Reshaping a nanobody against adenosylcobinamide kinase

The target was adenosylcobinamide kinase from Clostridia: MGKSILITGGARSGKSRLAENFMKDLSGPVLYLATAKVCDDEMRLRVEKHRQSRPACWDTIEAYRGLGKIISEKGSDYKGILLDCITIMVTNLLFDFPEMQRDEFSSESVEKAEEAIMAEVKDLIDGIASSPATVIMVTNELGSGVVPEYPIARAFRDIAGRVNQYLASQVDEVYLTVCGLPLRLK

The starting binder was a nanobody of 126 residues: QVQLVESGGGLVQAGGSLRLSCAVSGRTSRPKAEGWFRQAPGKEREFVATIFVLLNETLYADSVKGRFTISRDTAKNMVFLQMNSLKIEDTALYYCAVVLNLISDEPPLAEDVDYWGQGTQVTVSS

Computed backbone of the complex, before any changes:
């Protein structure tokens, strides 16, 4: 069973750099899981452009669903797997619900979306648990910001917050990055 | 079709202020990020500021941090850029930008942008 790590923090807090440094210290092959939504060749090119900012030797898979299956199937081929990021994964899963694309949506629609998102997250944890690879997941810290005024952003904050709490309860280590410095929380 | 209509550009003396506005309208997927880019003559279009719609977080280019503020009016579906302490090097054509699909929580690249405005000229004089 490999080690699992969650790294949280704000944008430009140093979380991606910490994740990259941990992966480089493994001294082995790394799989980068980009959680961008790739629905056409234009989006695939965009993701590839961003890949050029990473070590060229890392393999990349683009997916925001079925991540647990990918990790369980690929885990023996890699020393480390870097999931970047939970925030984008949750965003893409939420907006796959057509009602979330509208200005108005019911609380029942949000509940249904959250149930589906949590099912995907639980499958992710199961895949990590069955993998020998070190898995690092990057996410955004959400508890210290201004509460959004509009409904979809509030729904997202609540869902992503519960996802982050669940992940933190299940992984081996949790780090908070602030000002480029890591603080170990677990 | 999504339409982005910028306004608020013009000529201003160094040290002055301008407020740019962008009205976002039309049929599209809900934007995941909105922002501003700028292009000085002979240079590539560069990132200025963004707001991530769901995270409600803002990012700024280092060259404008502390001087520029991005904000949005959700009811009017408008994005603003308040530019204070303007410098001659801020002279550029400023573009409103909409991103429908995020790659990361880092500043979007120009190629990540799904819809551009036509641009509004900001000229800072000595």
């Amino acid at each position: 069973m490999g080690k699992s790590i969650l790294i949280t923090g704000g944008a430009r807090s140093g979380k991606s750099r910490l994740a990259e440094n941990f992966m480089k210290d493994l001294s082995g092959p790394v799989l980068y899981l980009a959680t961008a939504k790739v629905c056409d060749d234009e989006m695939r090119l965009r993701v590839e452009k961003h890949r050029q900012s990473r070590p060229a030797c890392w393999d990349t898979i683009e997916a925001y669903r079925g991540l647990g299956k990918i990790i369980s199937e690929k885990g023996s081929d890699y020393k480390g797997i870097l999931l970047d990021c939970i925030t984008i994964m949750v965003t893409n899963l939420l907006f796959d619900f057509p009602e979330m694309q509208r200005d108005e949506f019911s609380s029942e629609s949000v509940e249904k979306a959250e149930e589906a998102i949590m099912a995907e997250v639980k499958d992710l944890i199961d895949g990590i648990a069955s993998s020998p690879a070190t898995v690092i997941m990057v996410t955004n810290e959400l508890g210290s910001g201004v509460v959004p005024e509009y409904p979809i952003a509030r729904a997202f904050r609540d869902i992503a917050g519960r996802v982050n709490q669940y992940l933190a309860s299940q992984v081996d280590e949790v780090y908070l990055t602030v000002c480029g410095l890591p603080l170990r929380l677990k | 079709q999504v339409q982005l209509v910028e306004s608020g550009g013009g000529l201003v003396q160094a040290g002055g202020s301008l407020r740019l506005s962008c009205a976002v309208s039309g049929r599209t997927s809900r934007p995941k990020a909105e922002g501003w880019f700028r292009q000085a003559p002979g240079k590539e279009r560069e990132f200025v500021a963004t707001i991530f719609v769901l995270l409600n977080e803002t990012l700024y280019a280092d060259s404008v941090k502390g001087r520029f503020t991005i904000s949005r009016d959700t009811a009017k579906n408008m994005v603003f850029l308040q530019m204070n302490s303007l410098k001659i090097e801020d002279t550029a054509l400023y573009y409103c930008a909409v991103v429908l699909n995020l790659i990361s929580d880092e500043p979007p690249l120009a190629e990540d942008v799904d819809y551009w405005g036509q641009g509004t000229q900001v000229t800072v004089s000595s």

In the starting model, the nanobody's CDR1 and CDR2 loops lay against a largely hydrophobic target patch that included F95, Y150, I152 and F156. CDR3 reached the target helix bearing M43, R46 and H50, and also target K15. Numbering is sequential along each chain, with no antibody scheme applied. All structures and outcomes here were computed, and no affinity measurement supports them. Each round was compared with the working design, the best one up to that point.

Round 1 combined V53Y in CDR2 with V113K and D114Y in CDR3. V53 rested on target Y150 and hydrogen-bonded to it through the backbone, V113 grazed target R46, and D114 formed a salt bridge with that arginine. The variant was strongly disfavored by the calculation and could not be placed reliably. Crowding near Y150 or replacing an attraction to R46 with a repulsion could each have been responsible.

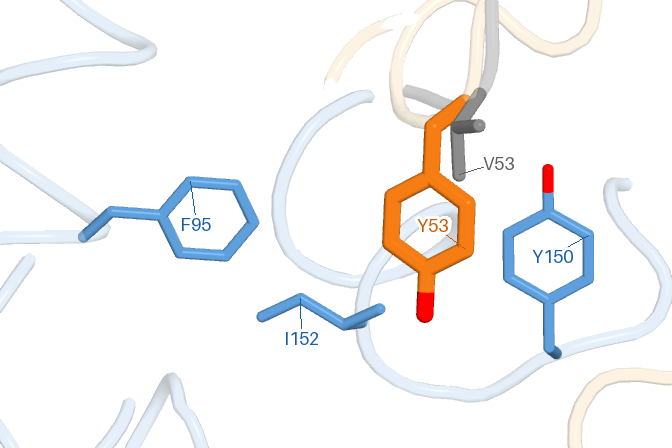
V53Y beside target F95, Y150 and I152, with the old side chain gray, the new one orange and target residues blue. Dashes in these pictures mark polar contacts in a single prediction; the description keeps to bonds found in a majority of the models.

Round 2 made R30V, L54K and D114G. R30, in CDR1, lay against target F95 and I152 and made polar contacts along target M100 to D103. L54, in CDR2, nestled among target T91, F95, I152 and F156, while D114 paired with target R46. This was a far poorer predicted binder, with no dependable binding geometry. Burying lysine's charge in a hydrophobic patch is a plausible cause, although the other mutations also removed salt bridges.

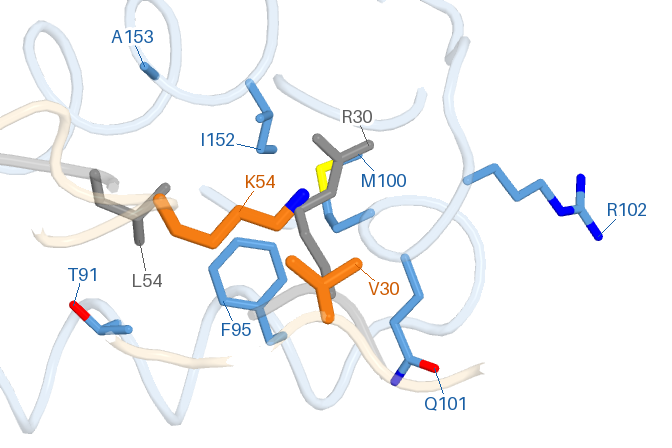
L54K and R30V near target T91, F95, M100 to R102, I152 and A153.

Round 3 introduced S29L in CDR1 and N101L and D112E in CDR3. S29 brushed target Q101, N101 touched target M43, and D112 hydrogen-bonded to target R46 and H50. The variant ranked worse. L29 settled against target Q101, and L101 and E112 kept the old partners, while binder R30 lost a hydrogen bond. These contacts did not clearly explain the decline.

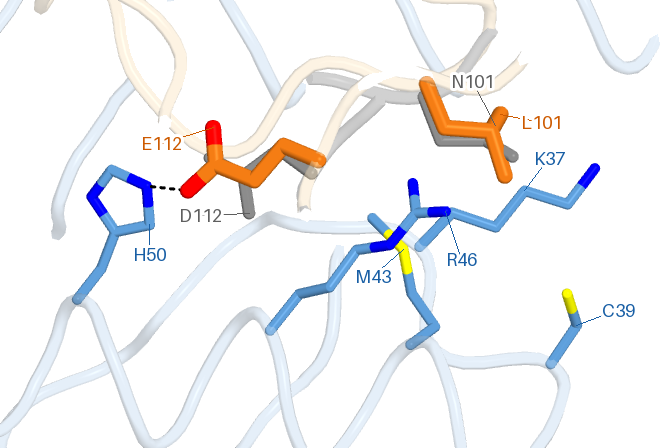
D112E and N101L with target C39, M43, R46 and H50.

Round 4 tested N56R, L102K and S104D. N56, in CDR2, leaned on target P148; in CDR3, L102 covered target I88 and S104 just reached it. Together the mutations were predicted to impair binding severely, and the complex was left uncertain. Placing charges beside the nonpolar I88 may have cost hydrophobic contact and stripped water from groups that needed it.

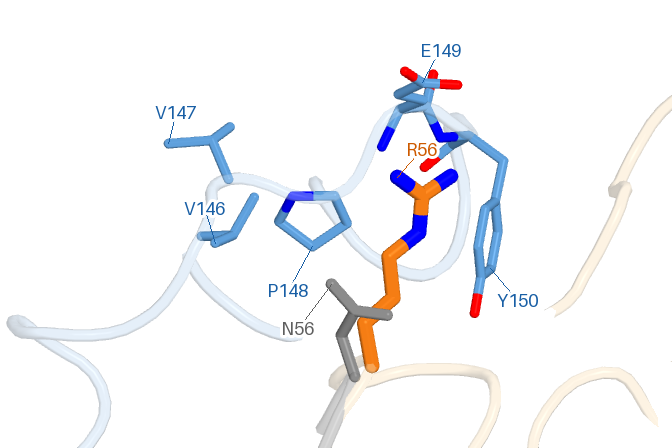
N56R near target V146 to Y150, with the variant laid onto the earlier design's pose.

Round 5 made only S104Y, replacing the small serine at the edge of target I88. It was predicted to diminish binding. The tyrosine reached target Y32, H50 and D84 and hydrogen-bonded to target R54. More contact therefore did not mean a better design, perhaps because the ring was a tight fit or displaced water from polar groups.

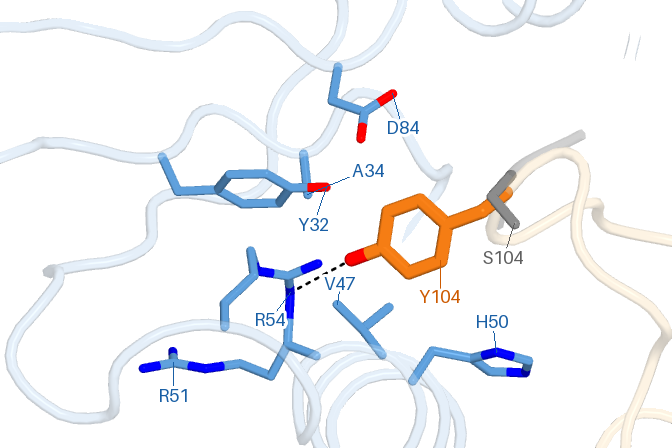
S104Y among target Y32, H50, R54 and D84.

Round 6 brought together L54F, N101V and D112S, at the residues facing the target's F95 patch, M43 and the R46/H50 pair, respectively. The calculation disfavored the set. F54 gained target A153 but left T91, V101 stayed on target M43, and S112 kept the hydrogen bonds while losing close packing with target H50. A less snug fit was possible, but no single mutation could be blamed.

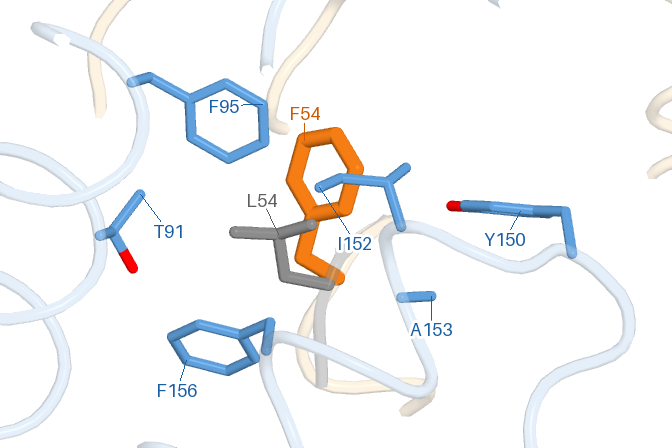
L54F amid target T91, F95, I152, A153 and F156.

Round 7 joined R30V with N101Y and L109W. R30 had its polar network along target M100 to D103, N101 touched target M43, and L109, in CDR3, lay on target H50. The combination was predicted to boost binding and became the working design. V30 gave up the polar network but contacted target F95, Y150 and I152. Y101 spanned target C39 and M43, and W109 spread over target K49, H50 and S53. Broader nonpolar coverage probably helped, and R30V alone was evidently not enough to explain round 2.

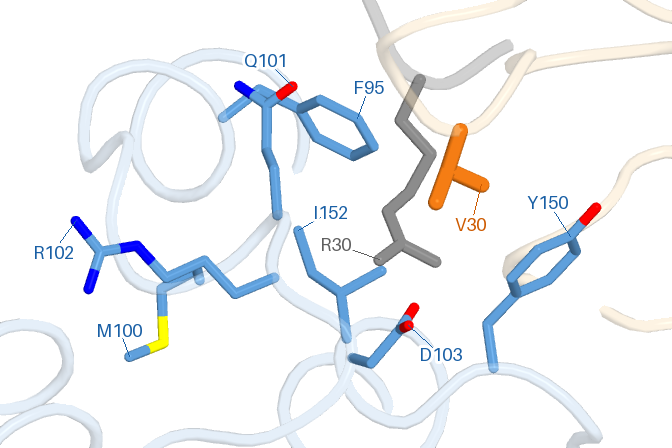
R30V with target F95, M100 to D103, Y150 and I152.

Round 8 altered CDR2 with F52R, E57L and L59F. F52 had no persistent partner, E57 hydrogen-bonded to the backbone of target A11, and L59 touched target A11 and R12. The variant ranked better, and all three mutations were carried forward. R52 lightly contacted target T87, I88 and N140, L57 grazed N140, and F59 rested on A11. Binder D105 also gained contacts with target D84 and C85, and binder R27 with target Y150, so the benefit may have been partly indirect.

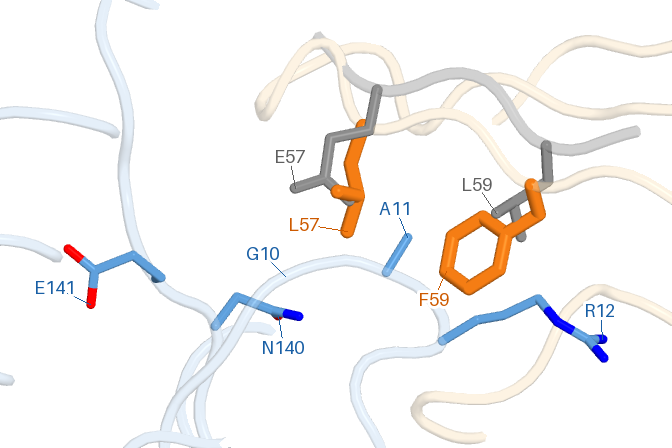
E57L and L59F beside target A11, R12 and N140.

Round 9 tested S29R alone, at a CDR1 position that now had no lasting contact with the target. The result was a much poorer predicted binder. R29 found no partner either, but binder R27 lost its hold on target Y150 and binder R72 lost a salt bridge to target E149. An extra positive charge near these arginines may have unsettled the loop.

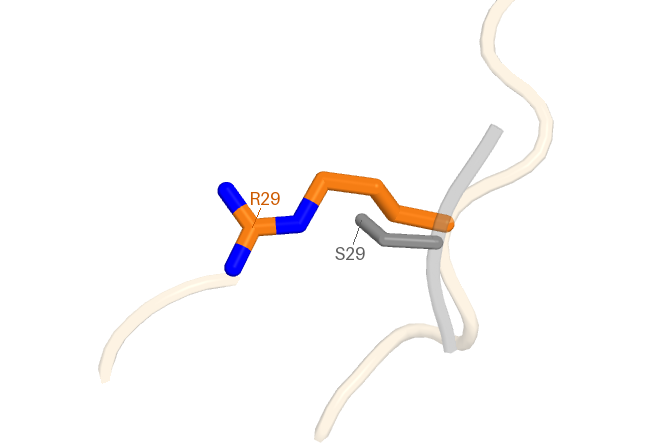
S29R, with no target residue close enough to be drawn.

Round 10 combined L54A, N56I and D105Y. L54 contacted target F95, A153 and F156, and N56 skimmed target V146 and E149. D105, in CDR3, formed a salt bridge with target K15, hydrogen-bonded to D84 and N140, and touched C85. The variant ranked far worse, with no trustworthy model of the complex. Alanine would leave the hydrophobic patch underfilled, and tyrosine could not supply aspartate's charge; either might have sufficed.

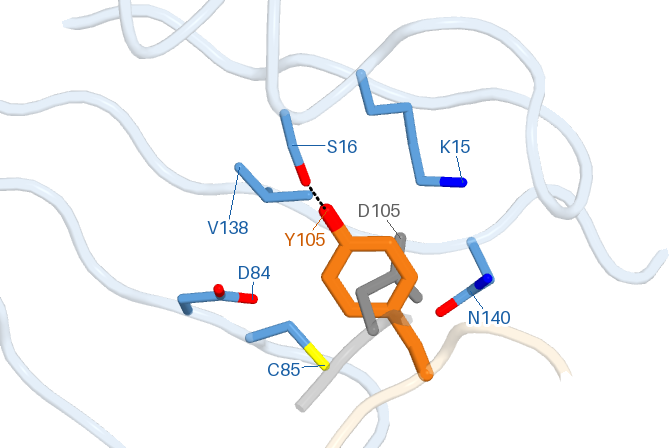
D105Y among target K15, S16, D84, C85 and N140.

Round 11 made two reversions, R52F and W109L, together with N56D. R52 and N56 touched the target only lightly, whereas W109 covered target K49, H50 and S53. Binding was predicted to diminish. F52 had no stable contact, D56 grazed target V146, and L109 no longer reached target S53. Binder D105 also lost its bond to target D84. This was consistent with useful roles for R52 and W109, without isolating either.

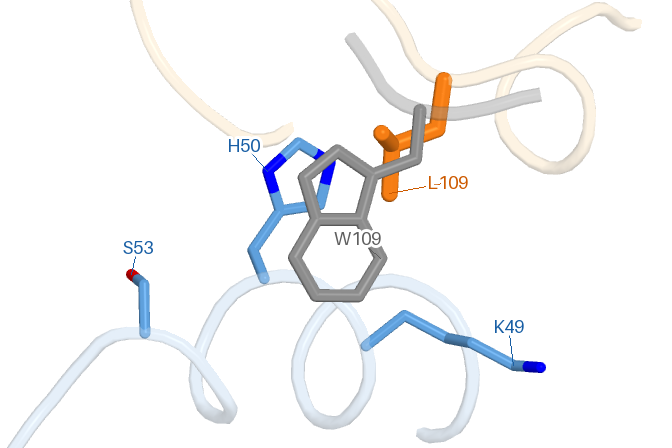
W109L against target K49, H50 and S53.

Round 12 applied V30N, N56D and W109R. V30 sat against target F95 and Y150, N56 was at the fringe near target V146 and E149, and W109 lay along the target's H50 helix. The calculation heavily disfavored this variant. N30 only brushed F95, D56 lost steady contact, and R109 retained just H50, now with a hydrogen bond. Polar side chains apparently compensated poorly for the lost nonpolar surface.

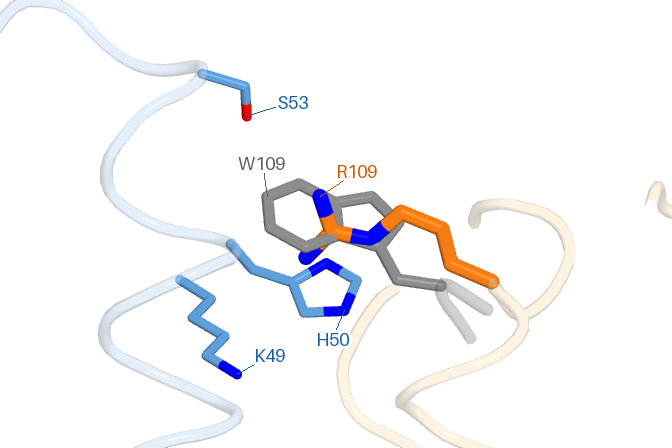
W109R against target K49, H50 and S53.

Round 13 comprised L54Y, I103L and D114N. L54 occupied the target's F95 patch, I103 in CDR3 pressed on target H50, and D114 paired with target R46 while lying near the like charge of target E42. The variant ranked much worse, and its placement was unresolved. Modest-looking mutations had enlarged position 54, moved a side-chain branch and neutralized a salt bridge, and their effects could not be separated.

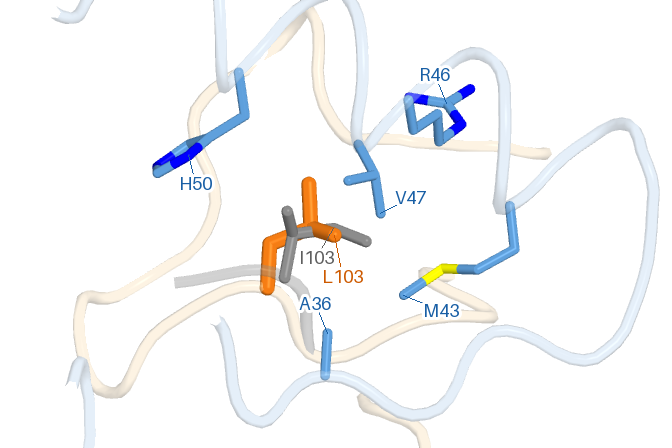
I103L near target M43, R46, V47 and H50.

Round 14 made the single CDR2 mutation L55E, where leucine had touched target N140 and F156. It was predicted to improve binding and entered the working design. E55 kept F156, gained target L142 and formed a backbone-to-backbone hydrogen bond with target G143. Since that bond did not involve the carboxylate, the gain may have come from a better seating of the loop rather than from charge pairing.

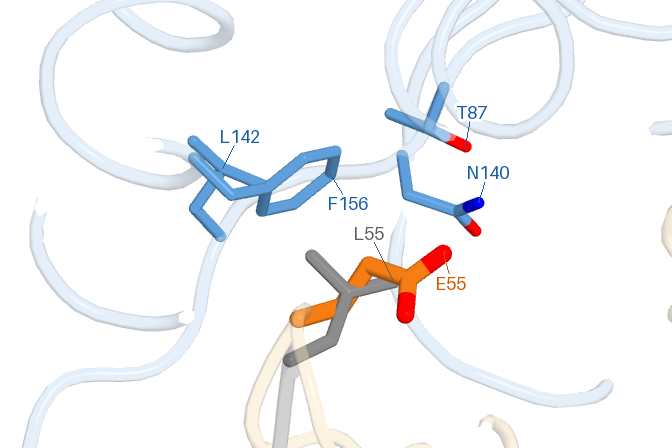
L55E with target T87, N140, L142 and F156.

Round 15 shortened side chains through K32G, L102S and S104G. K32, in CDR1, lay along target T91 and F95, L102 covered target I88, and S104 lightly touched target Y32, H50, D84 and I88. This was a far poorer predicted binder, for which no convincing complex emerged. The mutations removed nonpolar surface, and the glycines may also have loosened the loops.

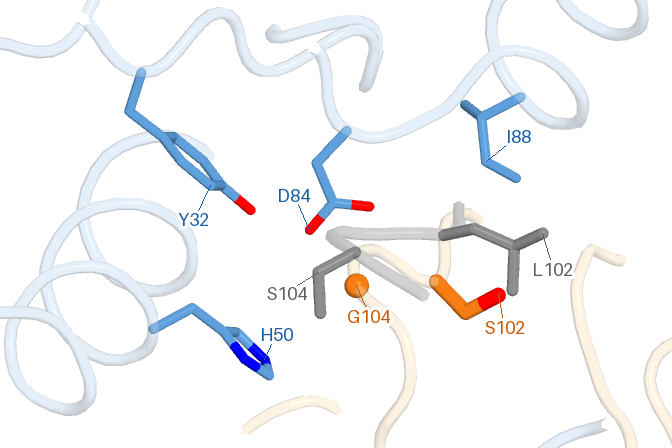
S104G and L102S near target Y32, H50, D84 and I88.

Round 16 tried N56Y, Y101L and D112P. N56 skirted target G143 to G145 and R157, Y101 covered target C39 and M43, and D112 bonded to target H50 and, through its backbone, R46. The set was predicted to impair binding greatly and gave no reliable arrangement. Proline restricts the backbone and cannot mimic aspartate's hydrogen bonding, though added bulk at 56 or the lost ring at 101 may also have mattered.

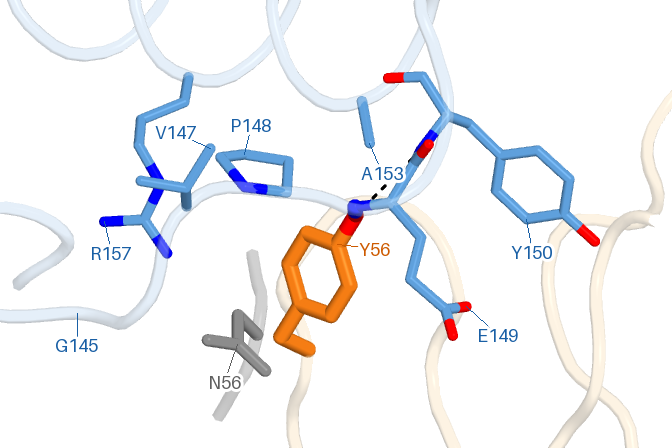
N56Y near target G145, V147 to Y150, A153 and R157.

The best design overall came from round 14 and carried R30V, F52R, L55E, E57L, L59F, N101Y and L109W. It ranked far better than the start, with a confidently predicted interface. Its sequence was: QVQLVESGGGLVQAGGSLRLSCAVSGRTSVPKAEGWFRQAPGKEREFVATIRVLENLTFYADSVKGRFTISRDTAKNMVFLQMNSLKIEDTALYYCAVVLYLISDEPPWAEDVDYWGQGTQVTVSS

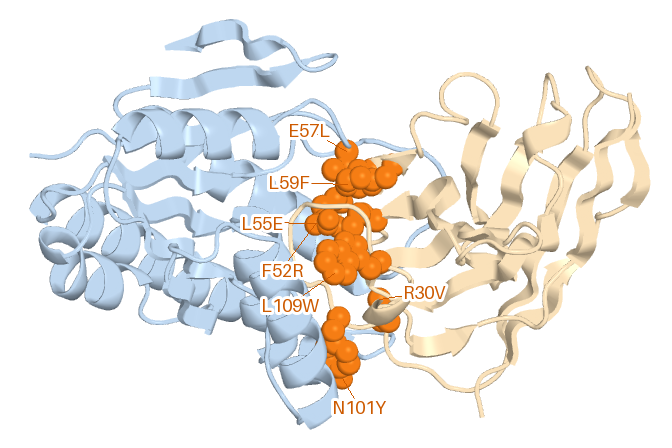
The final complex, with the target pale blue, the binder pale orange and side chains that differ from the start as orange spheres.

For this target, the predictions favor well-fitted nonpolar contacts supported by specific acidic residues. The target's F95, Y150, I152 and F156 patch suits binder V30, V53 and L54 and the aliphatic stem of K32, while target I88 suits L102. Aromatic rings are favored at binder 101, over target C39 and M43, and at 109, along target K49 to S53. The favored designs keep D105 against target K15, D112 against H50 and D114 against R46. Glutamate at 55, beside target L142 and G143, is the only improvement traced to one mutation.

The predictions argue against arginine at binder 29 and tyrosine at 104, each tested alone. They also caution against resizing or charging L54, making L102 polar, replacing N56 or altering the three aspartates, although that evidence comes entirely from combined mutations.